The target was a DUF309 domain-containing protein from Bacillales.

Target sequence: MTFPLEYIDFLVHFHGDRDYFECHELLEEYWKEVDIRNKESVWVGLIQLAVANYHHRRGNFNGALRTLKKALRIISSNEELIQKLGLNPLTLVDQIKERKAAIEERHDYQSMNLPIQSSELLEQCKARSKELSMTWLLESDLTNTQIVHRHKERDRTTVIEERNKAKQKKTNRRQ

Starting binder sequence: QYVELSGLSDEEKEELFELLDEALDELEGVDESVFFILMAMNHQNLEAVIEEVIELNGGNTVISIEDFAKYFAEIFQQ

The two are predicted to dock like this:
Amino acid sequence: MTFPLEYIDFLVHFHGDRDYFECHELLEEYWKEVDIRNKESVWVGLIQLAVANYHHRRGNFNGALRTLKKALRIISSNEELIQKLGLNPLTLVDQIKERKAAIEERHDYQSMNLPIQSSELLEQCKARSKELSMTWLLESDLTNTQIVHRHKERDRTTVIEERNKAKQKKTNRRQ
Amino acid sequence: QYVELSGLSDEEKEELFELLDEALDELEGVDESVFFILMAMNHQNLEAVIEEVIELNGGNTVISIEDFAKYFAEIFQQ
């Protein structure tokens, strides 16, 4: 096997159930094993890409933009490694730039499909998708609140977000 | 380093995100989820956090970035 299992499972979730929180957990765990505290690691770039999609889907445009900008910078600086990971680096950079522009215009989230160039990687992802009973290249299910709003148990972001929504309604009300 | 929390412009909010990321990285015992939360905040989220930090800081709108980071971690690690 030429690709780490955590990377394969990242791709399967990214293109299957679109569970971007799980994507981040898988690669964060791997990053801690192989490249801990290197915030410029290619793994951090891929984590940031998943986090950007997580927040874009939830309507957090500023968070999506901030994380996608960091993903773009890191991925653009690691094109050789991206290619070794079986992705087309130039196509990936172009996809991220296009998504960044869409987020800046506050366009709605759409599923992203990474440009897998290695036929070996693609076959491993498809086989792994079958093992996990997932549909490869499934579009996001925006009604699946467990995946869309997935977070750690100690994450108080939901409380802060609800306060923000209540305050925003008061200040942005139109008659 | 000290920051005035009232009346921040959008550019000043982005600068605060960067300062806070650096200050949190220097604190001991900060859970990695706190960095994830910070990464994904928008300006309205930061405004709500600022209001909570001012309250924790006894109503004082002037705070060191180190103290802001300590309060930030306290808010989100629970």

All structures and binding outcomes here were computed, and none was measured.

## L38K

Once L38K was made, the predicted interaction with the target was undermined. The mutation put a charge in place of a hydrophobic side chain on the binder's second helix. Neither this mutant nor the starting design docked reliably, so contacts could not explain the loss.

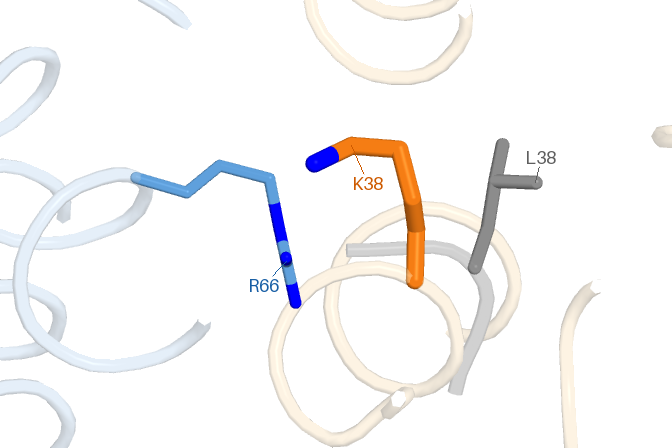
L38K near target Arg66, with the old side chain gray, the new one orange and target residues blue. Only one of the repeated predictions is pictured each time, with dashes for its possible hydrogen bonds; the text follows the consensus of the predictions, so the two can differ.

## F17L

F17L probably impaired modelled binding. The binder's first helix lost an aromatic ring, but placement on the target remained uncertain and the cause was unclear.

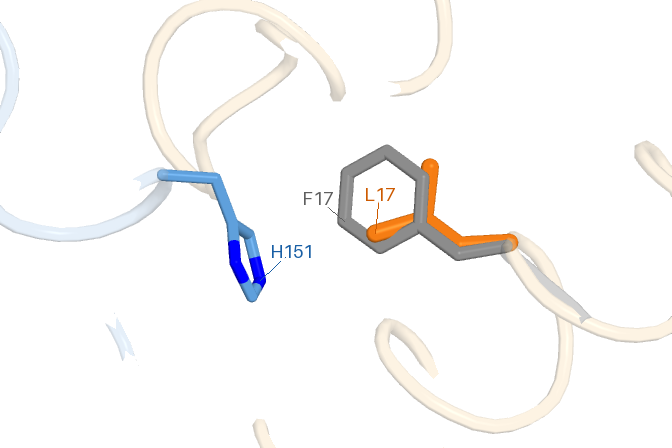
F17L near target His151, with the old binder overlaid on the new pose.

## M39V

For M39V, the prediction was worse binding. A short, branched side chain replaced a flexible one on the second helix, again without a trustworthy pose to interpret. The starting sequence remained the working design.

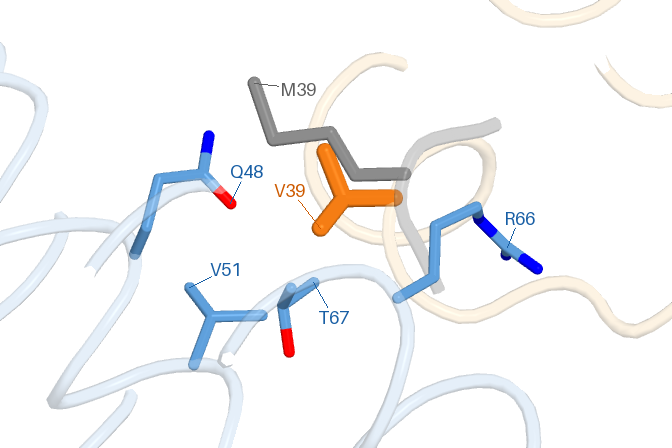
M39V with target Gln48, Val51, Arg66 and Thr67.

## F35W

With F35W in place, the predicted interaction was greatly strengthened. The binder now docked convincingly, with Trp35 on its second helix lying against target Lys39 and Val44. The larger ring plausibly anchored it by covering the valine and the lysine's hydrocarbon stem. This mutant became the working design.

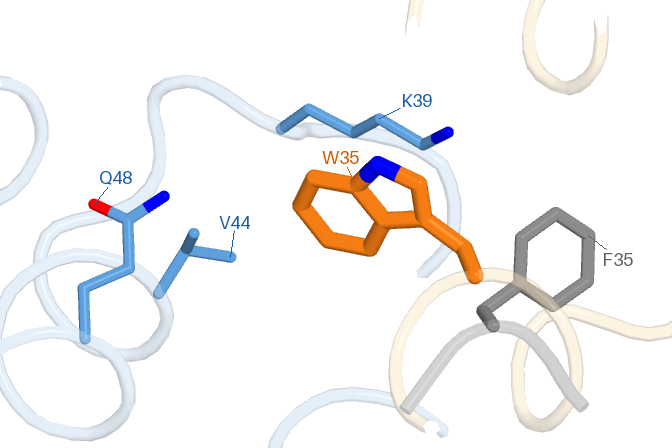
F35W with target Lys39, Val44 and Gln48.

## D21E

D21E was a probable improvement in modelled binding. Both acids formed a salt bridge from the first helix to target Lys70, though glutamate's extra reach may have eased the geometry. Elsewhere, binder Glu32 paired with target Lys39 and binder Phe76 met target Arg156, while binder Asp25 stopped packing against Lys39. The mutation was carried forward.

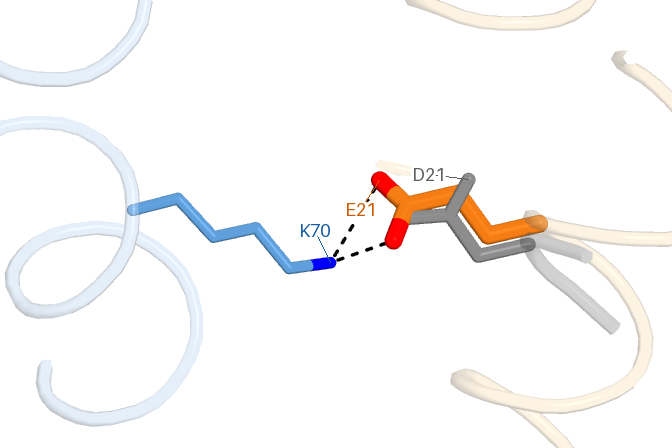
D21E with target Lys70.

## S33D

The predicted verdict on S33D was far worse. Ser33, on the second helix, had only grazed the target. Aspartate formed salt bridges with target Lys152 and Arg154 but sat close to the negative charge of target Glu28, and binder Met39 lost its packing on target Thr67. The repulsion may have outweighed the new pairings.

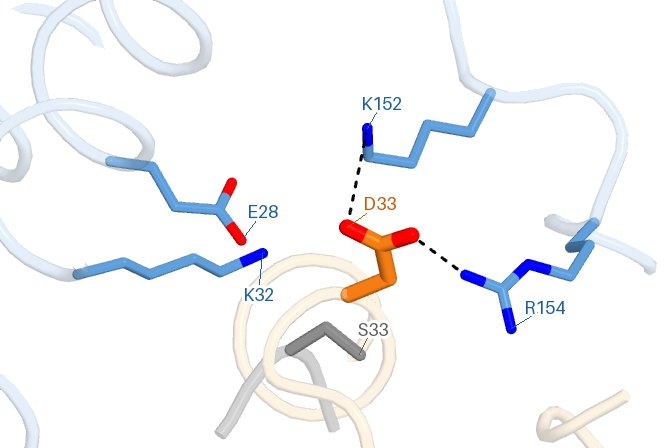
S33D with target Glu28, Lys32, Lys152 and Arg154.

## N45Q

Once N45Q was introduced, the modelled interaction was severely weakened. Asn45, on the third helix, had hydrogen-bonded to target Glu161, whereas glutamine rested against target Thr157. The longer side chain apparently put the same amide out of position.

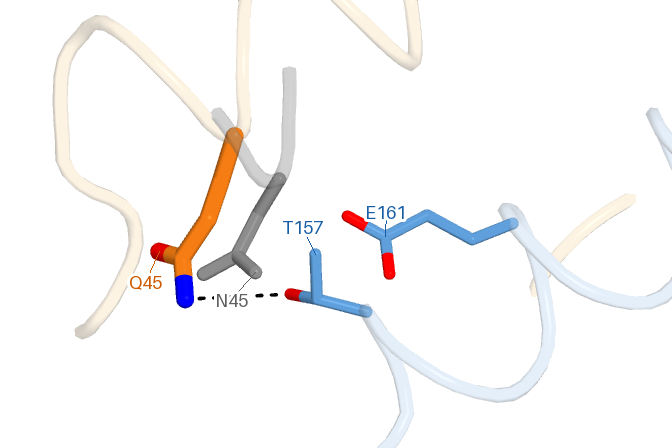
N45Q with target Thr157 and Glu161.

## E51K

E51K was probably a wash for predicted binding. Either side chain on the third helix merely brushed target Asn164, suggesting that charge mattered little at this peripheral spot. The working design kept Glu51.

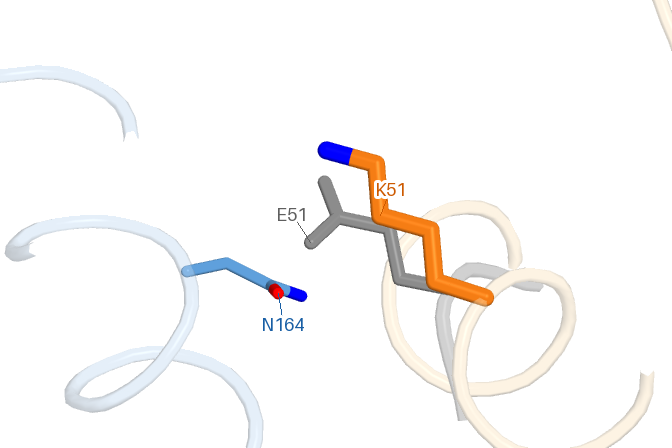
E51K with target Asn164.

## E14Y

For E14Y, the computed result was far worse. Glu14, on the first helix, had packed against target Asn62 and formed a salt bridge with target Arg66. Tyrosine lay against Arg66 but could not pair with its charge. Binder Glu21 picked up a bridge to that arginine, yet binder Met41 lost its backbone hydrogen bond to it, and packing by the second helix loosened. Glu14 may have helped hold the arginine in place.

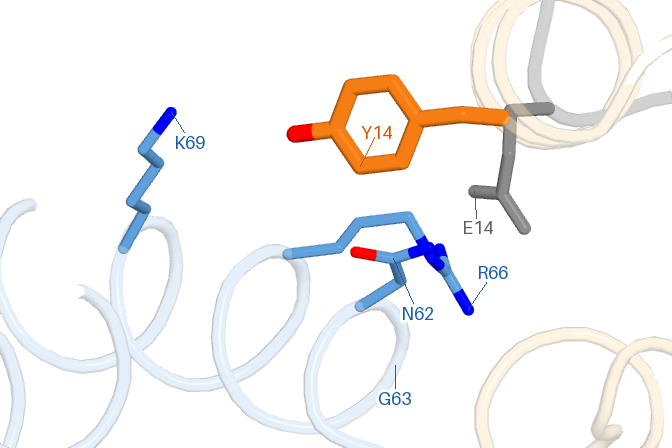
E14Y with target Asn62, Gly63, Arg66 and Lys69.

## F36S

After F36S, the predicted interaction was badly undermined. Phe36 had extended from the second helix to pack against target His24, Glu28, Trp31 and Ile47. With serine there, the binder no longer docked reliably, suggesting that the ring was a central anchor.

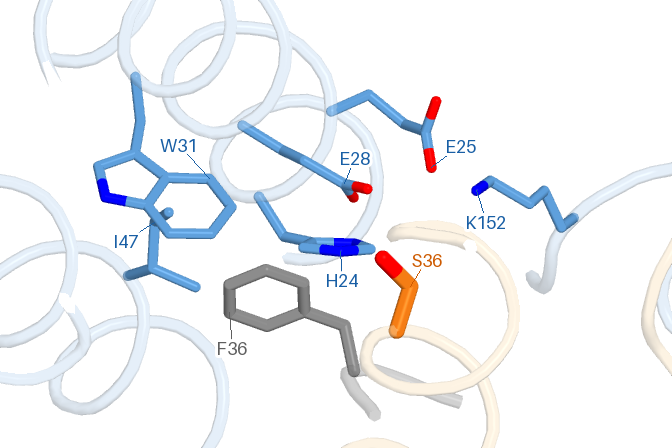
F36S overlaid on the earlier design's pose, with target His24, Glu28, Trp31 and Ile47.

## E55G

E55G brought a large impairment in predicted binding. Glu55, on the third helix, had formed a salt bridge with target Lys167, and glycine made no lasting contact. Glycine also tends to destabilize helices, so the lost bridge was not necessarily the cause.

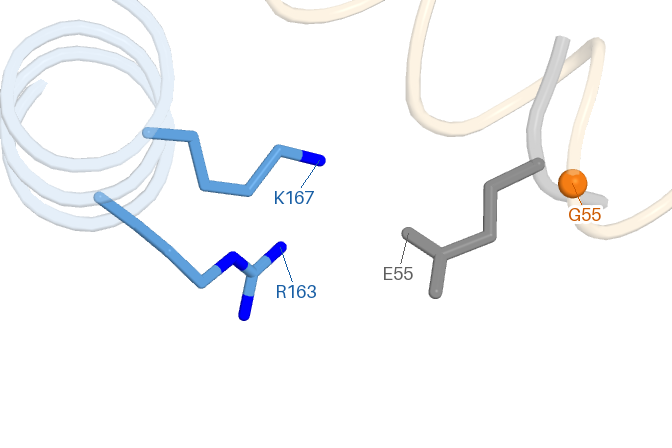
E55G with target Arg163 and Lys167.

## E32Y

The modelled outcome of E32Y was far worse. Glu32, on the second helix, had packed on target Trp31 and bridged to target Arg37 and Lys39. Tyrosine kept the Trp31 contact and hydrogen-bonded to Arg37, but the salt bridges were gone. The binder shifted, and its Met39 lost contact with target Val51, His55 and Thr67. This basic loop of the target seemed to favor an acidic partner.

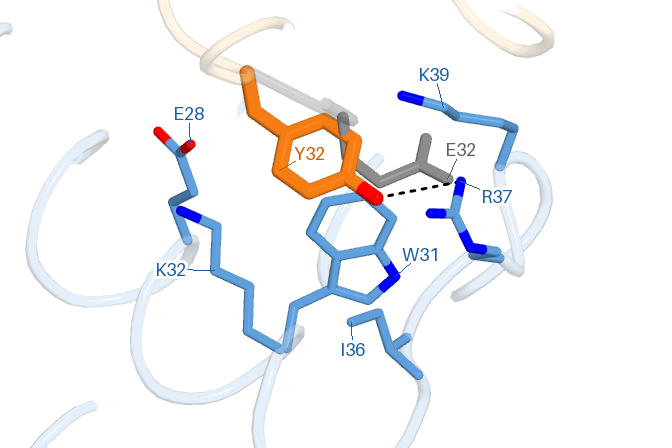
E32Y with target Trp31, Arg37 and Lys39.

## A40F

Once A40F was made, the predicted interaction was much stronger. Ala40, on the second helix, had scarcely reached target Tyr54 and His55. Phenylalanine packed against target Phe21, His24, Val51 and Tyr54, apparently filling a largely aromatic hollow that alanine had left empty. Binder Glu32 also gained packing on target Arg37. The mutation joined F35W/D21E in the working design.

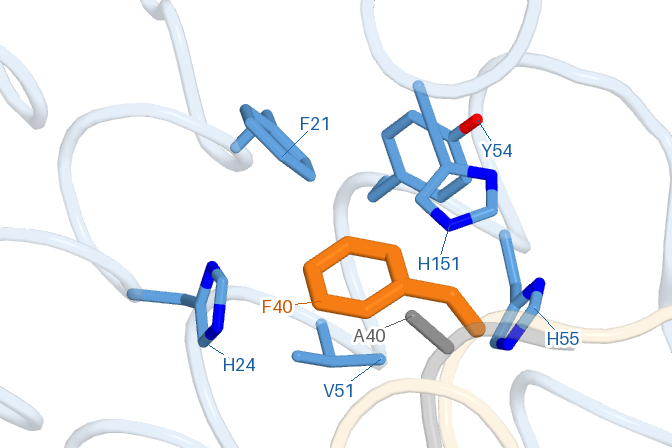
A40F with target Phe21, His24, Val51, Tyr54 and His55.

## S33E

S33E left modelled binding about level. Where serine had made only glancing contacts, glutamate packed and paired with target Lys152, while binder Asp31 lost its bridge to target Lys32, perhaps an even trade. Unlike aspartate in the earlier background, the longer acid showed no close approach to target Glu28, which may explain why it was tolerated. Ser33 was retained.

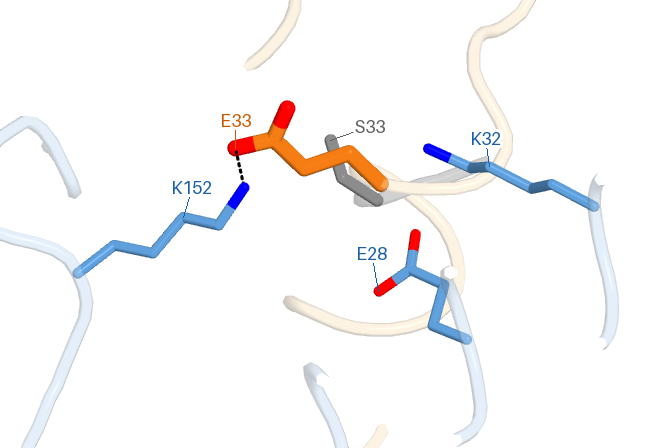
S33E with target Glu28, Lys32 and Lys152.

## F36N

For F36N, the prediction was far worse binding. Asparagine hydrogen-bonded to target His24 and Glu28 but gave up the ring's packing, including that on target Trp31 and Ile47. Salt bridges from binder Glu18 and Asp31 also disappeared. As with serine, a small polar group seemed unable to replace buried hydrophobic bulk.

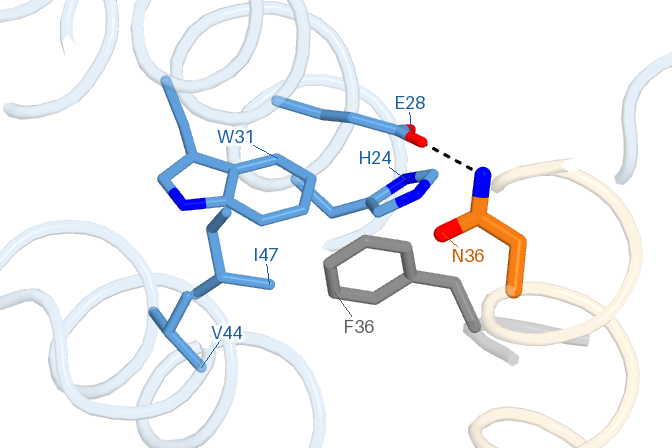
F36N with target His24, Glu28, Trp31 and Ile47.

## E55A

With E55A, the predicted interaction was preserved at about the working design's level. By then Glu55 only skimmed target Lys167, and alanine had no persistent contact. Alanine suits a helix, so glycine's earlier cost may have come from backbone flexibility, although the salt bridge had also faded between the two tests. The mutation was not kept.

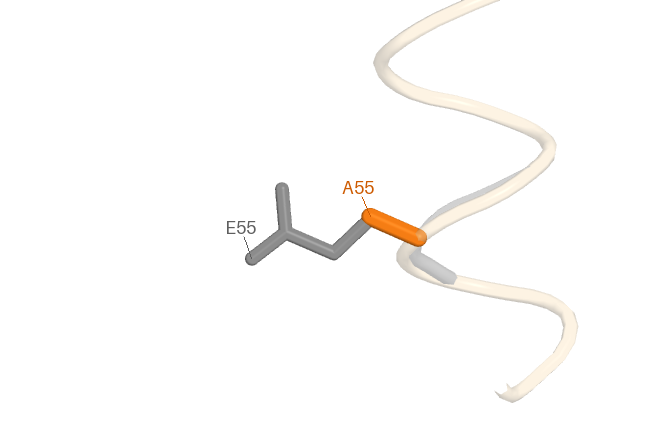
E55A, with the old binder overlaid on the new pose and no target residue near enough to draw.

## F17Q

F17Q probably impaired predicted binding. Phe17, on the first helix, had packed against target Arg66. Glutamine hydrogen-bonded to it instead, and binder Glu18 moved into contact, but the backbone bond from binder Met41 to Arg66 was lost. Since leucine had also fared worse, a flat aromatic face may suit this arginine better than an aliphatic or polar group.

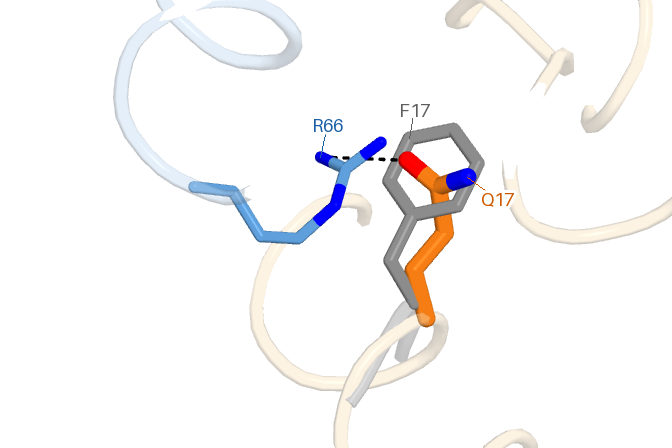
F17Q with target Arg66.

## F76Y

The computed verdict on F76Y was little or no difference. Phe76, on the fourth helix, had packed on target Val159, while tyrosine only grazed target Arg156 and Arg163. Binder Glu52 also lost its bridge to Arg163. These contacts seemed to count for little, and the working design kept Phe76.

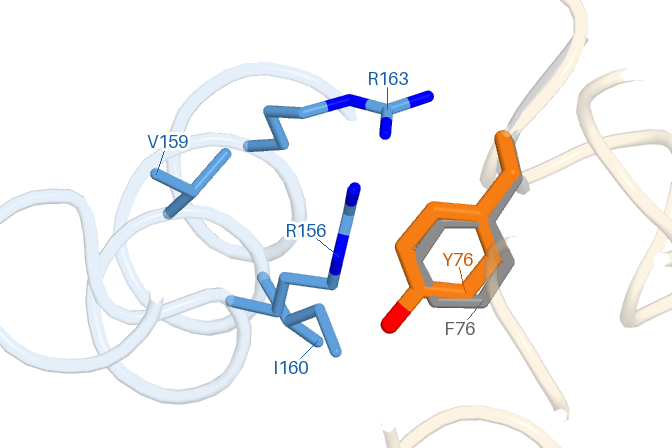
F76Y with target Arg156, Val159, Ile160 and Arg163.

## What the predictions favor

The best design overall carried D21E/F35W/A40F. It had a confidently modelled interface and far better predicted binding than the starting design.

Final binder sequence: QYVELSGLSDEEKEELFELLEEALDELEGVDESVWFILMFMNHQNLEAVIEEVIELNGGNTVISIEDFAKYFAEIFQQ

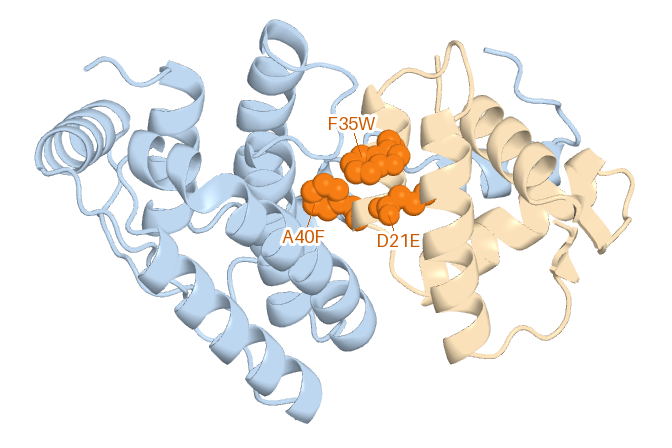
The final complex, with the target pale blue, the binder pale orange and side chains that differ from the start shown as orange spheres.

The predictions favored large hydrophobic side chains along the binder's second helix. Trp35 covered target Lys39 and Val44, Phe36 sat against target Trp31 and Ile47, and Phe40 filled the space by target Phe21, His24 and Tyr54. Among them, binder Met39 packed on target Gln48, Val51 and Thr67 and made a backbone hydrogen bond to target His55.

Around that core, the models favored acids facing the target's basic residues: binder Glu14 with Arg66, Glu21 with Lys70, and Glu32 with Lys39. Binder Glu18, Asp25 and Asp31 added further salt bridges but were never varied. Phenylalanine was preferred at binder position 17, against target Arg66, and asparagine over glutamine at 45, which ended up against target Ile160.

The changes predicted to cost most were small polar residues at binder position 36, tyrosine at 14 or 32, aspartate at 33 beside target Glu28, glutamine at 45 and glycine at 55. Lysine at 38 and valine at 39 were also disfavored, though only tested before the binder docked reliably. Glu33, Lys51, Ala55 and Tyr76 were each tolerated without a predicted gain.